The target is a metal-binding protein from Cyanobacteriota.

Target sequence: MPKYNLFVCKSCHRSSEERPEKPPFDGDILLDKLNNLCKEKFSFNELEIKPVECLWACNQGCVVAASHPDKPSYLFVNLTPEEGAASLLEFMQLYIKSRKGNVAWKQLPEVLQSAIFAQIPPR

Starting binder sequence: HSVYVYFYPFEEKAGGPKSEKDVEEVIKAFKAVIKLAKIIGMSEKDIKRFEKMEKEFEKLLEKMRNS

Here is the predicted structure of the unmutated complex.
Amino acid sequence: MPKYNLFVCKSCHRSSEERPEKPPFDGDILLDKLNNLCKEKFSFNELEIKPVECLWACNQGCVVAASHPDKPSYLFVNLTPEEGAASLLEFMQLYIKSRKGNVAWKQLPEVLQSAIFAQIPPR
Amino acid sequence: HSVYVYFYPFEEKAGGPKSEKDVEEVIKAFKAVIKLAKIIGMSEKDIKRFEKMEKEFEKLLEKMRNS
Repeated sequence: MPKYNLFVCKSCHRSSEERPEKPPFDGDILLDKLNNLCKEKFSFNELEIKPVECLWACNQGCVVAASHPDKPSYLFVNLTPEEGAASLLEFMQLYIKSRKGNVAWKQLPEVLQSAIFAQIPPR
Repeated sequence: HSVYVYFYPFEEKAGGPKSEKDVEEVIKAFKAVIKLAKIIGMSEKDIKRFEKMEKEFEKLLEKMRNS
């Protein structure tokens, strides 16, 4: 079975003013938190968390995309590493459980209601 | 006709984007969607469709600035 994916922009950070000269950026921190929390909540080979290059705006918070070949993809922007990890994995449980991959806005964790930017149709 | 992409900030506005600023944000959004489409392995046909839509909005922005 194909895996579910979370694509995490590594280079994203909360602002250009607070951006450190060297990693970790906020994107790196979110990626690490997601990997650790995923081990507790998901079966082996069910969900893959992958780093990607900048998708949106590198200095306006974290950016993450959720995807599966047979379901619509979702783009979330302006996330924080502190609130994003648990919220995204809660979303992923709803997304995986949803047969067609639709998750109603009202079902989203509150953090993601503000962060959701786009739904892209399935392939 | 739908563009196959739902943009949450704009779908809540009646009539879609109306100002130069709205159109600029739609262009930025399509550029992000095109990057994501390439990463997730959407077909070249779908990617070209998104690129065409992005260009159409750039043309619209140019017309608005020249009015």

All structures and effects on binding described here are computed predictions, not laboratory measurements.

The binder bearing V5A/K28Q is predicted to perform like the starting design, which remains the baseline. Binder V5, in a loop, only grazes target residues A118 to P121, and alanine keeps a faint touch on Q119. In the first helix, glutamine rests against target W56 as lysine does, suggesting that this contact needs no positive charge.

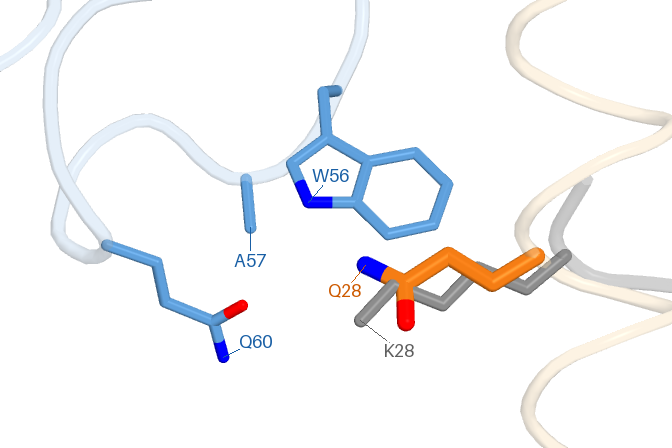
K28Q is shown near target W56, A57 and Q60, with the old side chain gray, the new one orange and target residues blue. Each close-up shows one of several predicted models, with close polar atoms joined by dashes; the discussion ignores those that don't recur across predictions.

With A29Y/F50I, binding is expected to decrease relative to the baseline. Binder A29, in the first helix, lies against target F117. Tyrosine keeps that contact, reaches A57 and V77, and hydrogen bonds to Q60, but the neighboring binder K28 loses target W56. In the second helix, F50I gives up a light touch on target I120. The tyrosine may crowd its surroundings, though the cost cannot be assigned to either replacement.

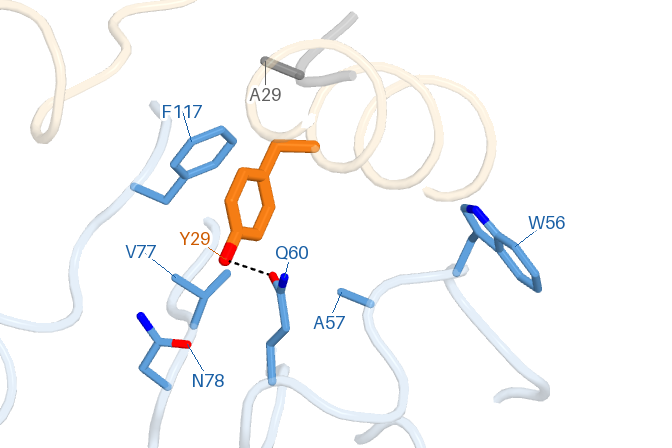
A29Y is shown with target W56, A57, Q60, V77 and F117.

Introducing Y8V/V33F is predicted to lower binding sharply. The variant has no reliable docked arrangement, so its contacts cannot be read. In the baseline, binder Y8 lies in a loop against target W105, I116, F117 and A118 and forms a backbone hydrogen bond with F117, while V33 in the first helix meets target I120. Valine may cover too little of the first site, and phenylalanine may overfill the second.

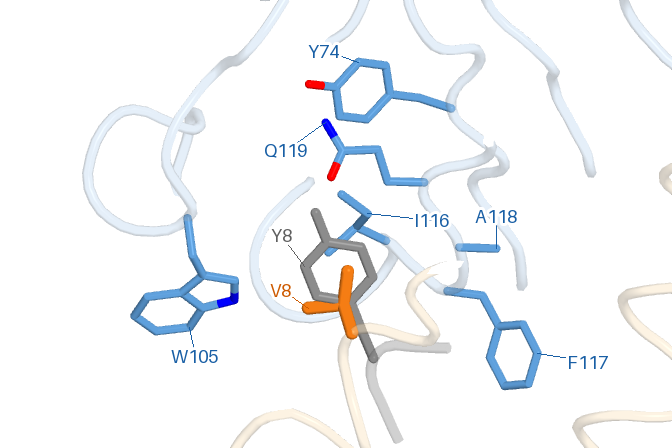
Y8V is shown with target W105, I116, F117 and A118.

Introducing Y8L/P9F into the binder lowers its predicted affinity. Neither new residue holds a stable contact, whereas Y8 spans a broad patch and P9 rests on target F117. Binder Y6 also loses its backbone hydrogen bond to target Q119, and binder F7 leaves target F117 and A118. The whole loop segment lets go, perhaps because it needs an aromatic anchor, the stiffness of proline, or both.

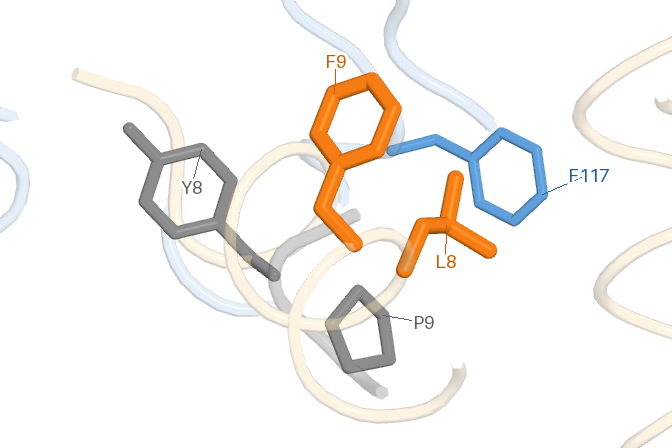
Y8L/P9F is shown near target F117, with the old binder overlaid on the new pose.

The P9L/K28M/I40N variant is predicted to underperform the baseline by a wide margin. No dependable complex emerges. The replaced residues serve separate sites: P9 meets target F117, K28 meets W56, and I40, late in the first helix, touches target F7 while its backbone hydrogen bonds to R123. A polar asparagine beside the target's phenylalanine and a loop without its proline are both plausible liabilities.

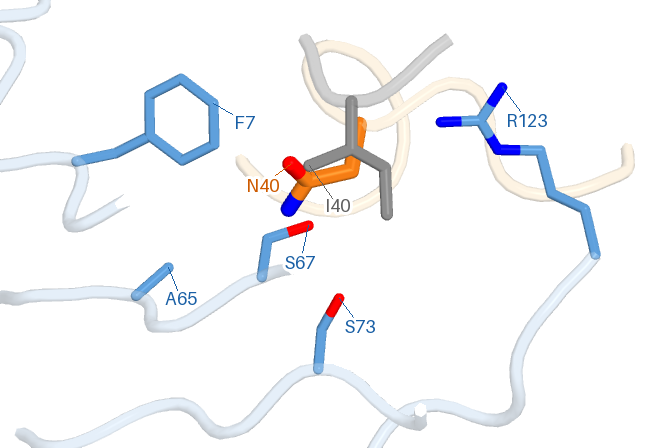
I40N is shown with target F7, A65, S67, S73 and R123.

For Y8W/K28I, binding is expected to stay level, and the baseline is unchanged. Tryptophan keeps the backbone hydrogen bond to target F117 and the contacts with I116, F117 and A118, trading W105 for Y74 and Q119. Isoleucine at 28 still meets target W56. Set beside the valine and leucine variants, this suggests that position 8 suits a broad aromatic ring.

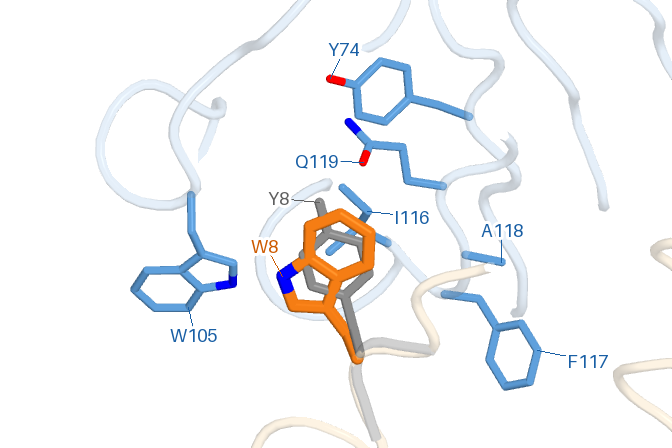
Y8W is shown with target Y74, W105, I116, F117, A118 and Q119.

Introducing K28N/I39M should leave predicted binding intact, and the starting design stays the baseline. The shorter asparagine only brushes target W56, so firm packing from position 28 seems dispensable here. At 39, in the first helix, methionine covers target F7 and V52 just as isoleucine does, a reasonable exchange on a hydrophobic surface.

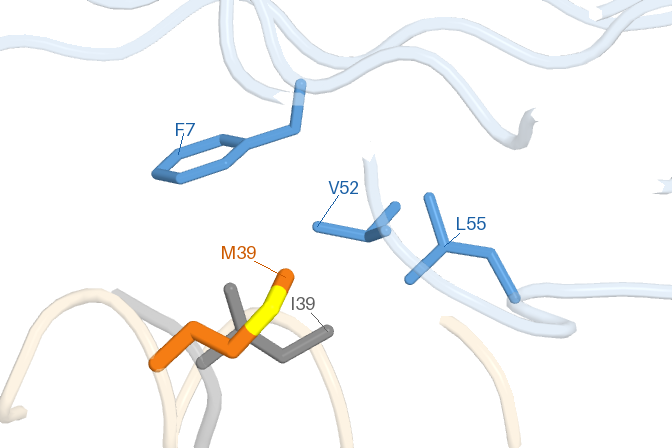
I39M is shown with target F7, V52 and L55.

Introducing A29G greatly raises the binder's predicted affinity, and this variant becomes the baseline. Where alanine presses on target F117, glycine only skims F117 and W56, and binder F50 gains a contact with target P121. Glycine usually costs helix stability, but removing the methyl group may let the helix settle more comfortably against these aromatic residues. That reading also fits the decline of the variant with tyrosine here.

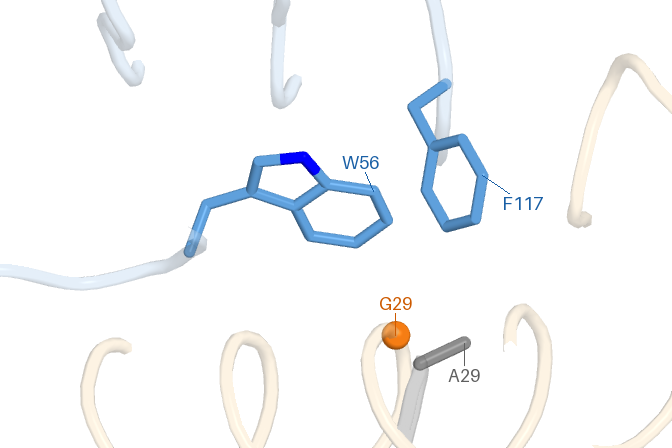
A29G is shown with target W56 and F117.

The binder bearing Y4M/L36V/I39T is predicted to underperform the new baseline. Loop position 4 is marginal with either residue, lightly touching target Q119 and P121. In the first helix, valine at 36 keeps target A65 and adds L75 and I120 but loses F7. Threonine at 39 keeps target F7 and loses V52. Smaller side chains, one of them polar, may leave this hydrophobic patch poorly covered.

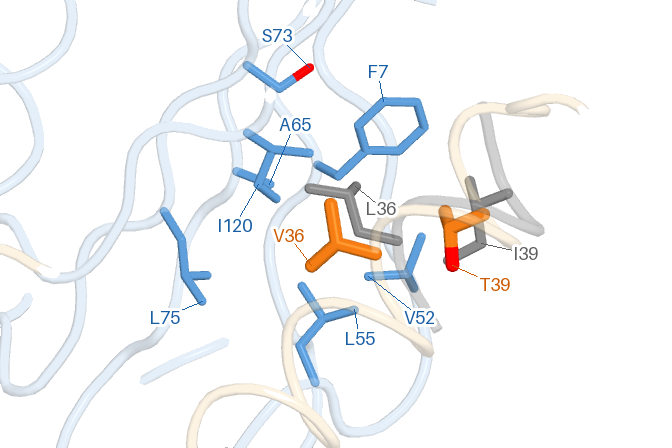
L36V/I39T is shown with target F7, V52, A65, L75 and I120.

With E12R/L36I, binding is expected to increase, and both replacements join the baseline. Isoleucine at 36 gives up target F7, keeps A65 and adds L55, L75 and I120, while binder M42 loses I120. Unlike valine, it keeps leucine's volume, which may help it fill this nonpolar site. Loop position 12 has no lasting target contact with either residue, but the charge reversal could act indirectly, so the credit cannot be divided.

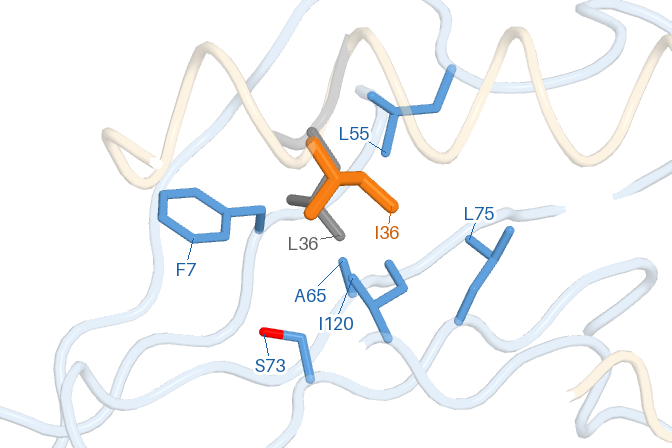
L36I is shown with target F7, L55, A65, L75 and I120.

Introducing F7R/A32G is predicted to lower binding greatly. Binder F7 lies against target F117 and A118, whereas arginine keeps F117, loses A118 and hydrogen bonds to N78. Glycine at 32, in the first helix, loses alanine's faint touch on target W56. The binder shifts: its Y4 replaces Y6 in backbone pairing with target Q119, and its Y8 leaves W105 and I116. The phenylalanine may help hold the loop in register, although another glycine could also loosen the helix.

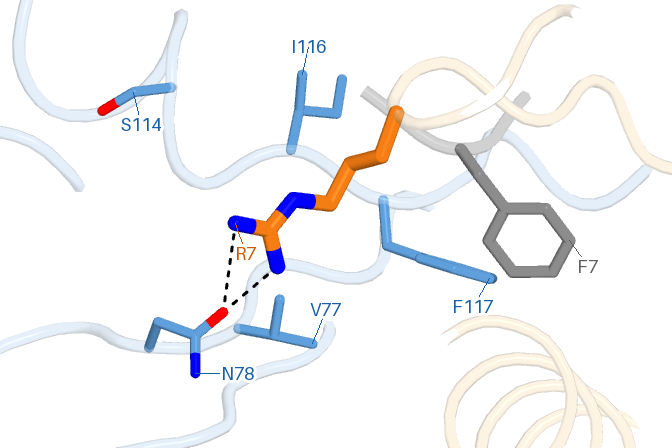
F7R is shown with target V77, N78, I116 and F117, with the old binder overlaid on the new pose.

Introducing M42Y into the binder lowers its predicted affinity. In the loop after the first helix, methionine rests on target R123. Tyrosine keeps that contact, adds I120, and hydrogen bonds to S73 and the backbone of P121. Meanwhile binder I36 loses target L75 and I120, though it gains F7. In this arrangement, the ring may win its contacts at the expense of packing along the helix.

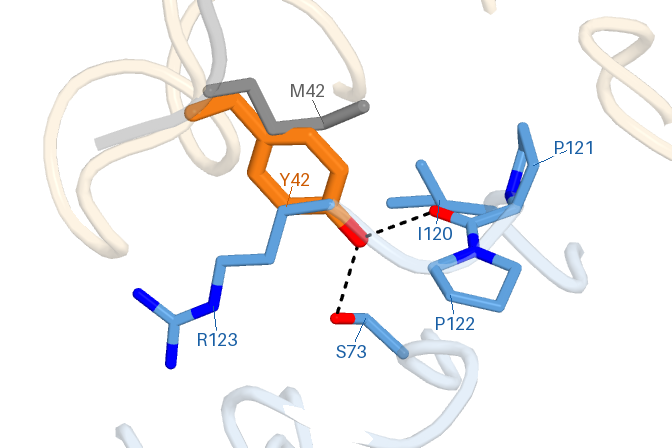
M42Y is shown with target S73, I120, P121, P122 and R123.

The binder bearing E25M/I39M/M42Y is predicted to outperform the baseline and takes its place. In the first helix, E25 hardly reaches target W56 and F117, whereas methionine lies against both, a natural match for aromatic faces. M39 retains target F7 and V52. Y42 now sits on target P122 and R123 and hydrogen bonds to the backbones of P121 and R123. Binder I36 keeps I120 but loses L55 and L75, and binder H1 gains R123. Since M42Y alone is unfavorable and I39M belongs to an earlier neutral pair, E25M is a plausible contributor, but no variant isolates it.

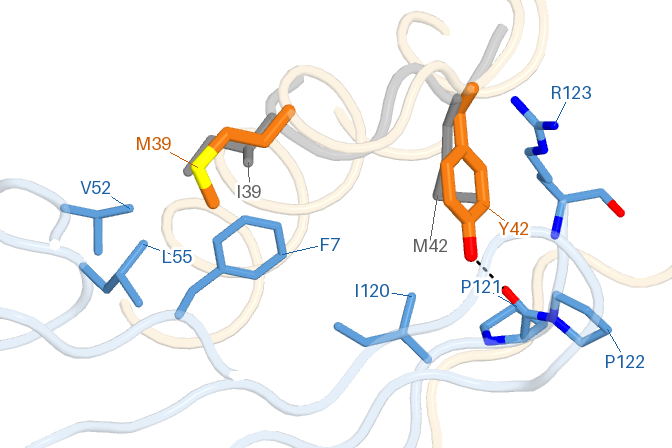
M42Y and I39M are shown with target F7, V52, P121, P122 and R123.

For V5I/F10L, binding is expected to fall far below the baseline. Isoleucine at 5 makes the same glancing contacts as valine, with target A118, Q119 and P121. Loop residue F10 rests on target F117, and leucine fails to hold that contact. Binder H1 and F50 also lose target R123 and P121, respectively. The missing aromatic pairing may matter, though extra bulk at 5 cannot be excluded.

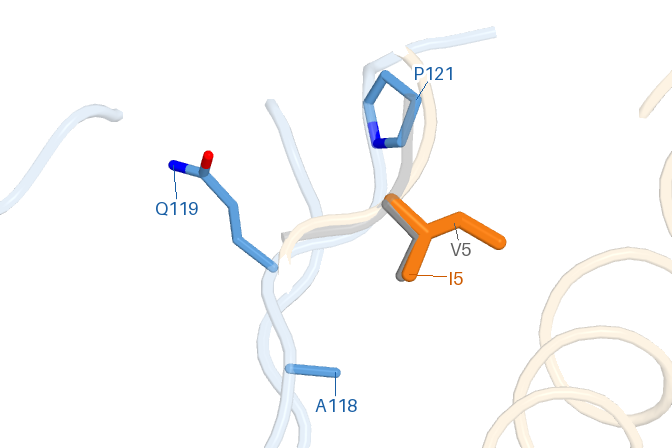
V5I is shown with target A118, Q119 and P121.

Introducing E11Q is predicted to lower binding. Neither side chain at this loop position touches the target consistently, and the only contact lost is between binder H1 and target R123. The contacts do not explain the result.

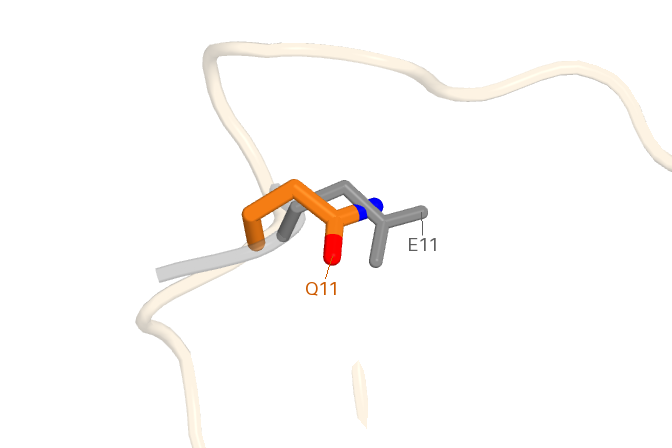
E11Q is shown with no target residue close enough to be drawn.

Introducing M25R/I36E/F50Y steeply lowers the binder's predicted affinity. Arginine at 25 keeps target F117 but loses W56. Glutamate at 36 only brushes A65 and I120, where isoleucine fits closely, and tyrosine at 50 loosens the contact with P121. Binder K35 and Y42 lose hydrogen bonds to the backbones of target C54 and R123, respectively. Each replacement adds polarity at a nonpolar contact, and a carboxylate at 36 is probably especially costly to shield from water.

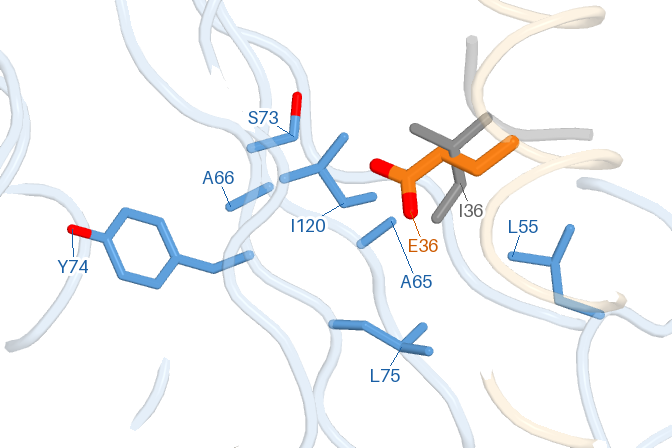
I36E is shown with target L55, A65, S73, L75 and I120.

The S2H/K28N/I40T variant is predicted to underperform the baseline. Near the binder's N-terminus, histidine loses serine's light touch on target P121 and P122. Asparagine at 28 still meets target W56 but lacks the hydrogen bond that lysine makes to Q60 in this baseline. Threonine at 40 keeps target F7 and the backbone hydrogen bond to R123 but loses S67. Binder Y42 also loses its hydrogen bond to R123. Several small losses may add up.

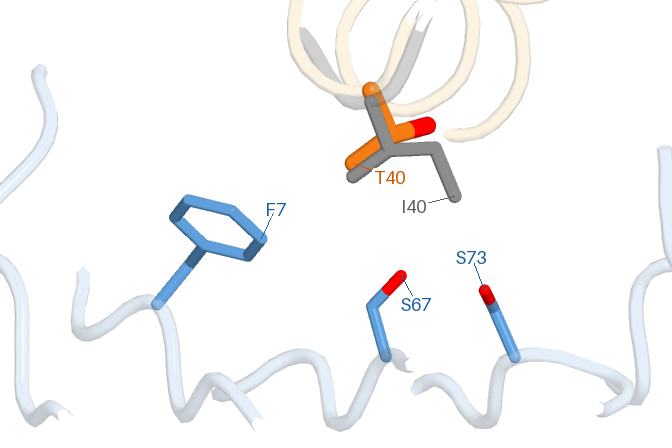
I40T is shown with target F7, S67 and S73.

With A32V, binding is expected to decrease sharply. Alanine only grazes target L55 and L75, while valine presses on W56 and L75. One helical turn away, binder K35 loses its hydrogen bond to the backbone of target C54, and binder I36 loses target I120. The branched side chain probably wedges the helix out of position, and it also favors a helix less than alanine does.

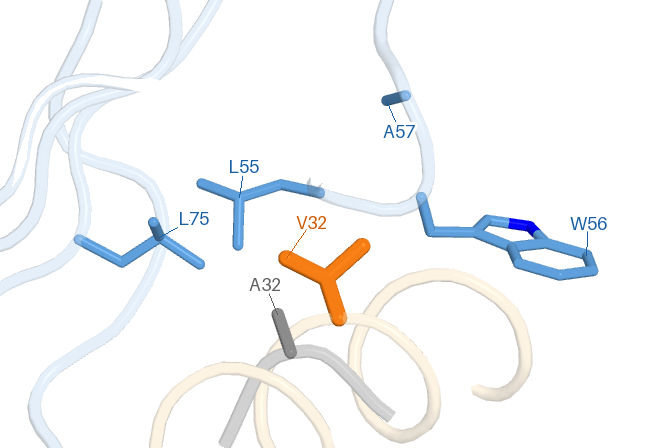
A32V is shown with target L55, W56, A57 and L75.

Introducing V33F is predicted to lower binding greatly. Valine touches just target I120, whereas phenylalanine spreads across S73, Y74, L75, A118, Q119 and I120. Binder I36, F50 and H1 lose target I120, P121 and R123, respectively. The ring appears too large to fit without displacing other contacts, which may also account for part of the decline with Y8V/V33F.

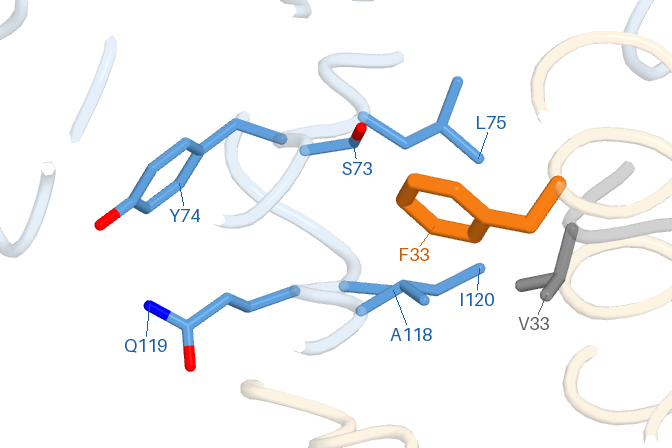
V33F is shown with target S73, Y74, L75, A118, Q119 and I120.

The best design overall carries E12R/E25M/A29G/L36I/I39M/M42Y. It is predicted to bind far better than the starting design, and its interface is modelled with confidence.

Final binder sequence: HSVYVYFYPFERKAGGPKSEKDVEMVIKGFKAVIKIAKMIGYSEKDIKRFEKMEKEFEKLLEKMRNS

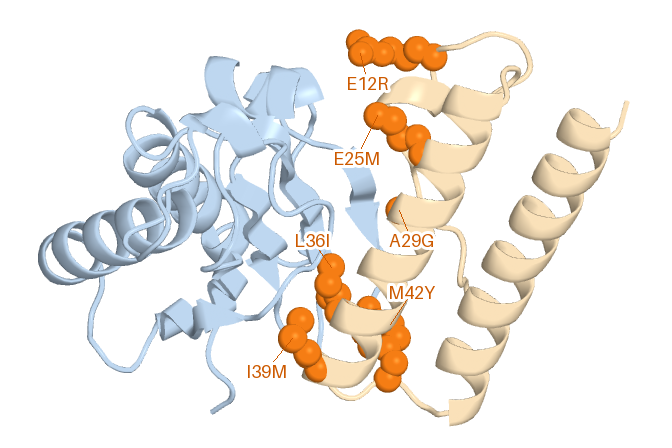
The whole final complex is shown with the target pale blue, the binder pale orange and the side chains that differ from the start as orange spheres.

The predictions favor a binder that lays a loop along target I116 to Q119 and seats a helix on the adjoining hydrophobic surface. In the loop, binder positions 6 and 8 pair through their backbones with target Q119 and F117. Position 8 suits tyrosine or tryptophan, and the favored designs keep F7, P9 and F10 around target F117. Variants that put aliphatic or charged residues in place of these rings fare worse, although each also carries another replacement.

Along the helix, the predictions favor small residues where the fit is close: glycine at 29, alanine at 32 and valine at 33. Single replacements support these choices, making them the firmest lessons. Evidence from combined replacements points to medium-sized hydrophobic side chains on either side: methionine at 25 against target W56 and F117, isoleucine at 36 against A65 and I120, methionine or isoleucine at 39 against F7 and V52, and isoleucine at 40 against F7. Binder K35 hydrogen bonds to the backbone of target C54. Position 28 tolerates several side chains in the starting design, though lysine reaches target Q60 in the final one.

Beyond the helix, tyrosine at 42 engages target P121 to R123 but is part of a predicted gain only alongside E25M/I39M, and binder F50 rests on target P121. Binder E11 is worth keeping despite its lack of a stable contact. The predictions disfavor polar or charged residues at 36, 39 and 40, and added bulk at 29, 32 and 33, where a larger side chain gains contacts of its own while its neighbors lose theirs.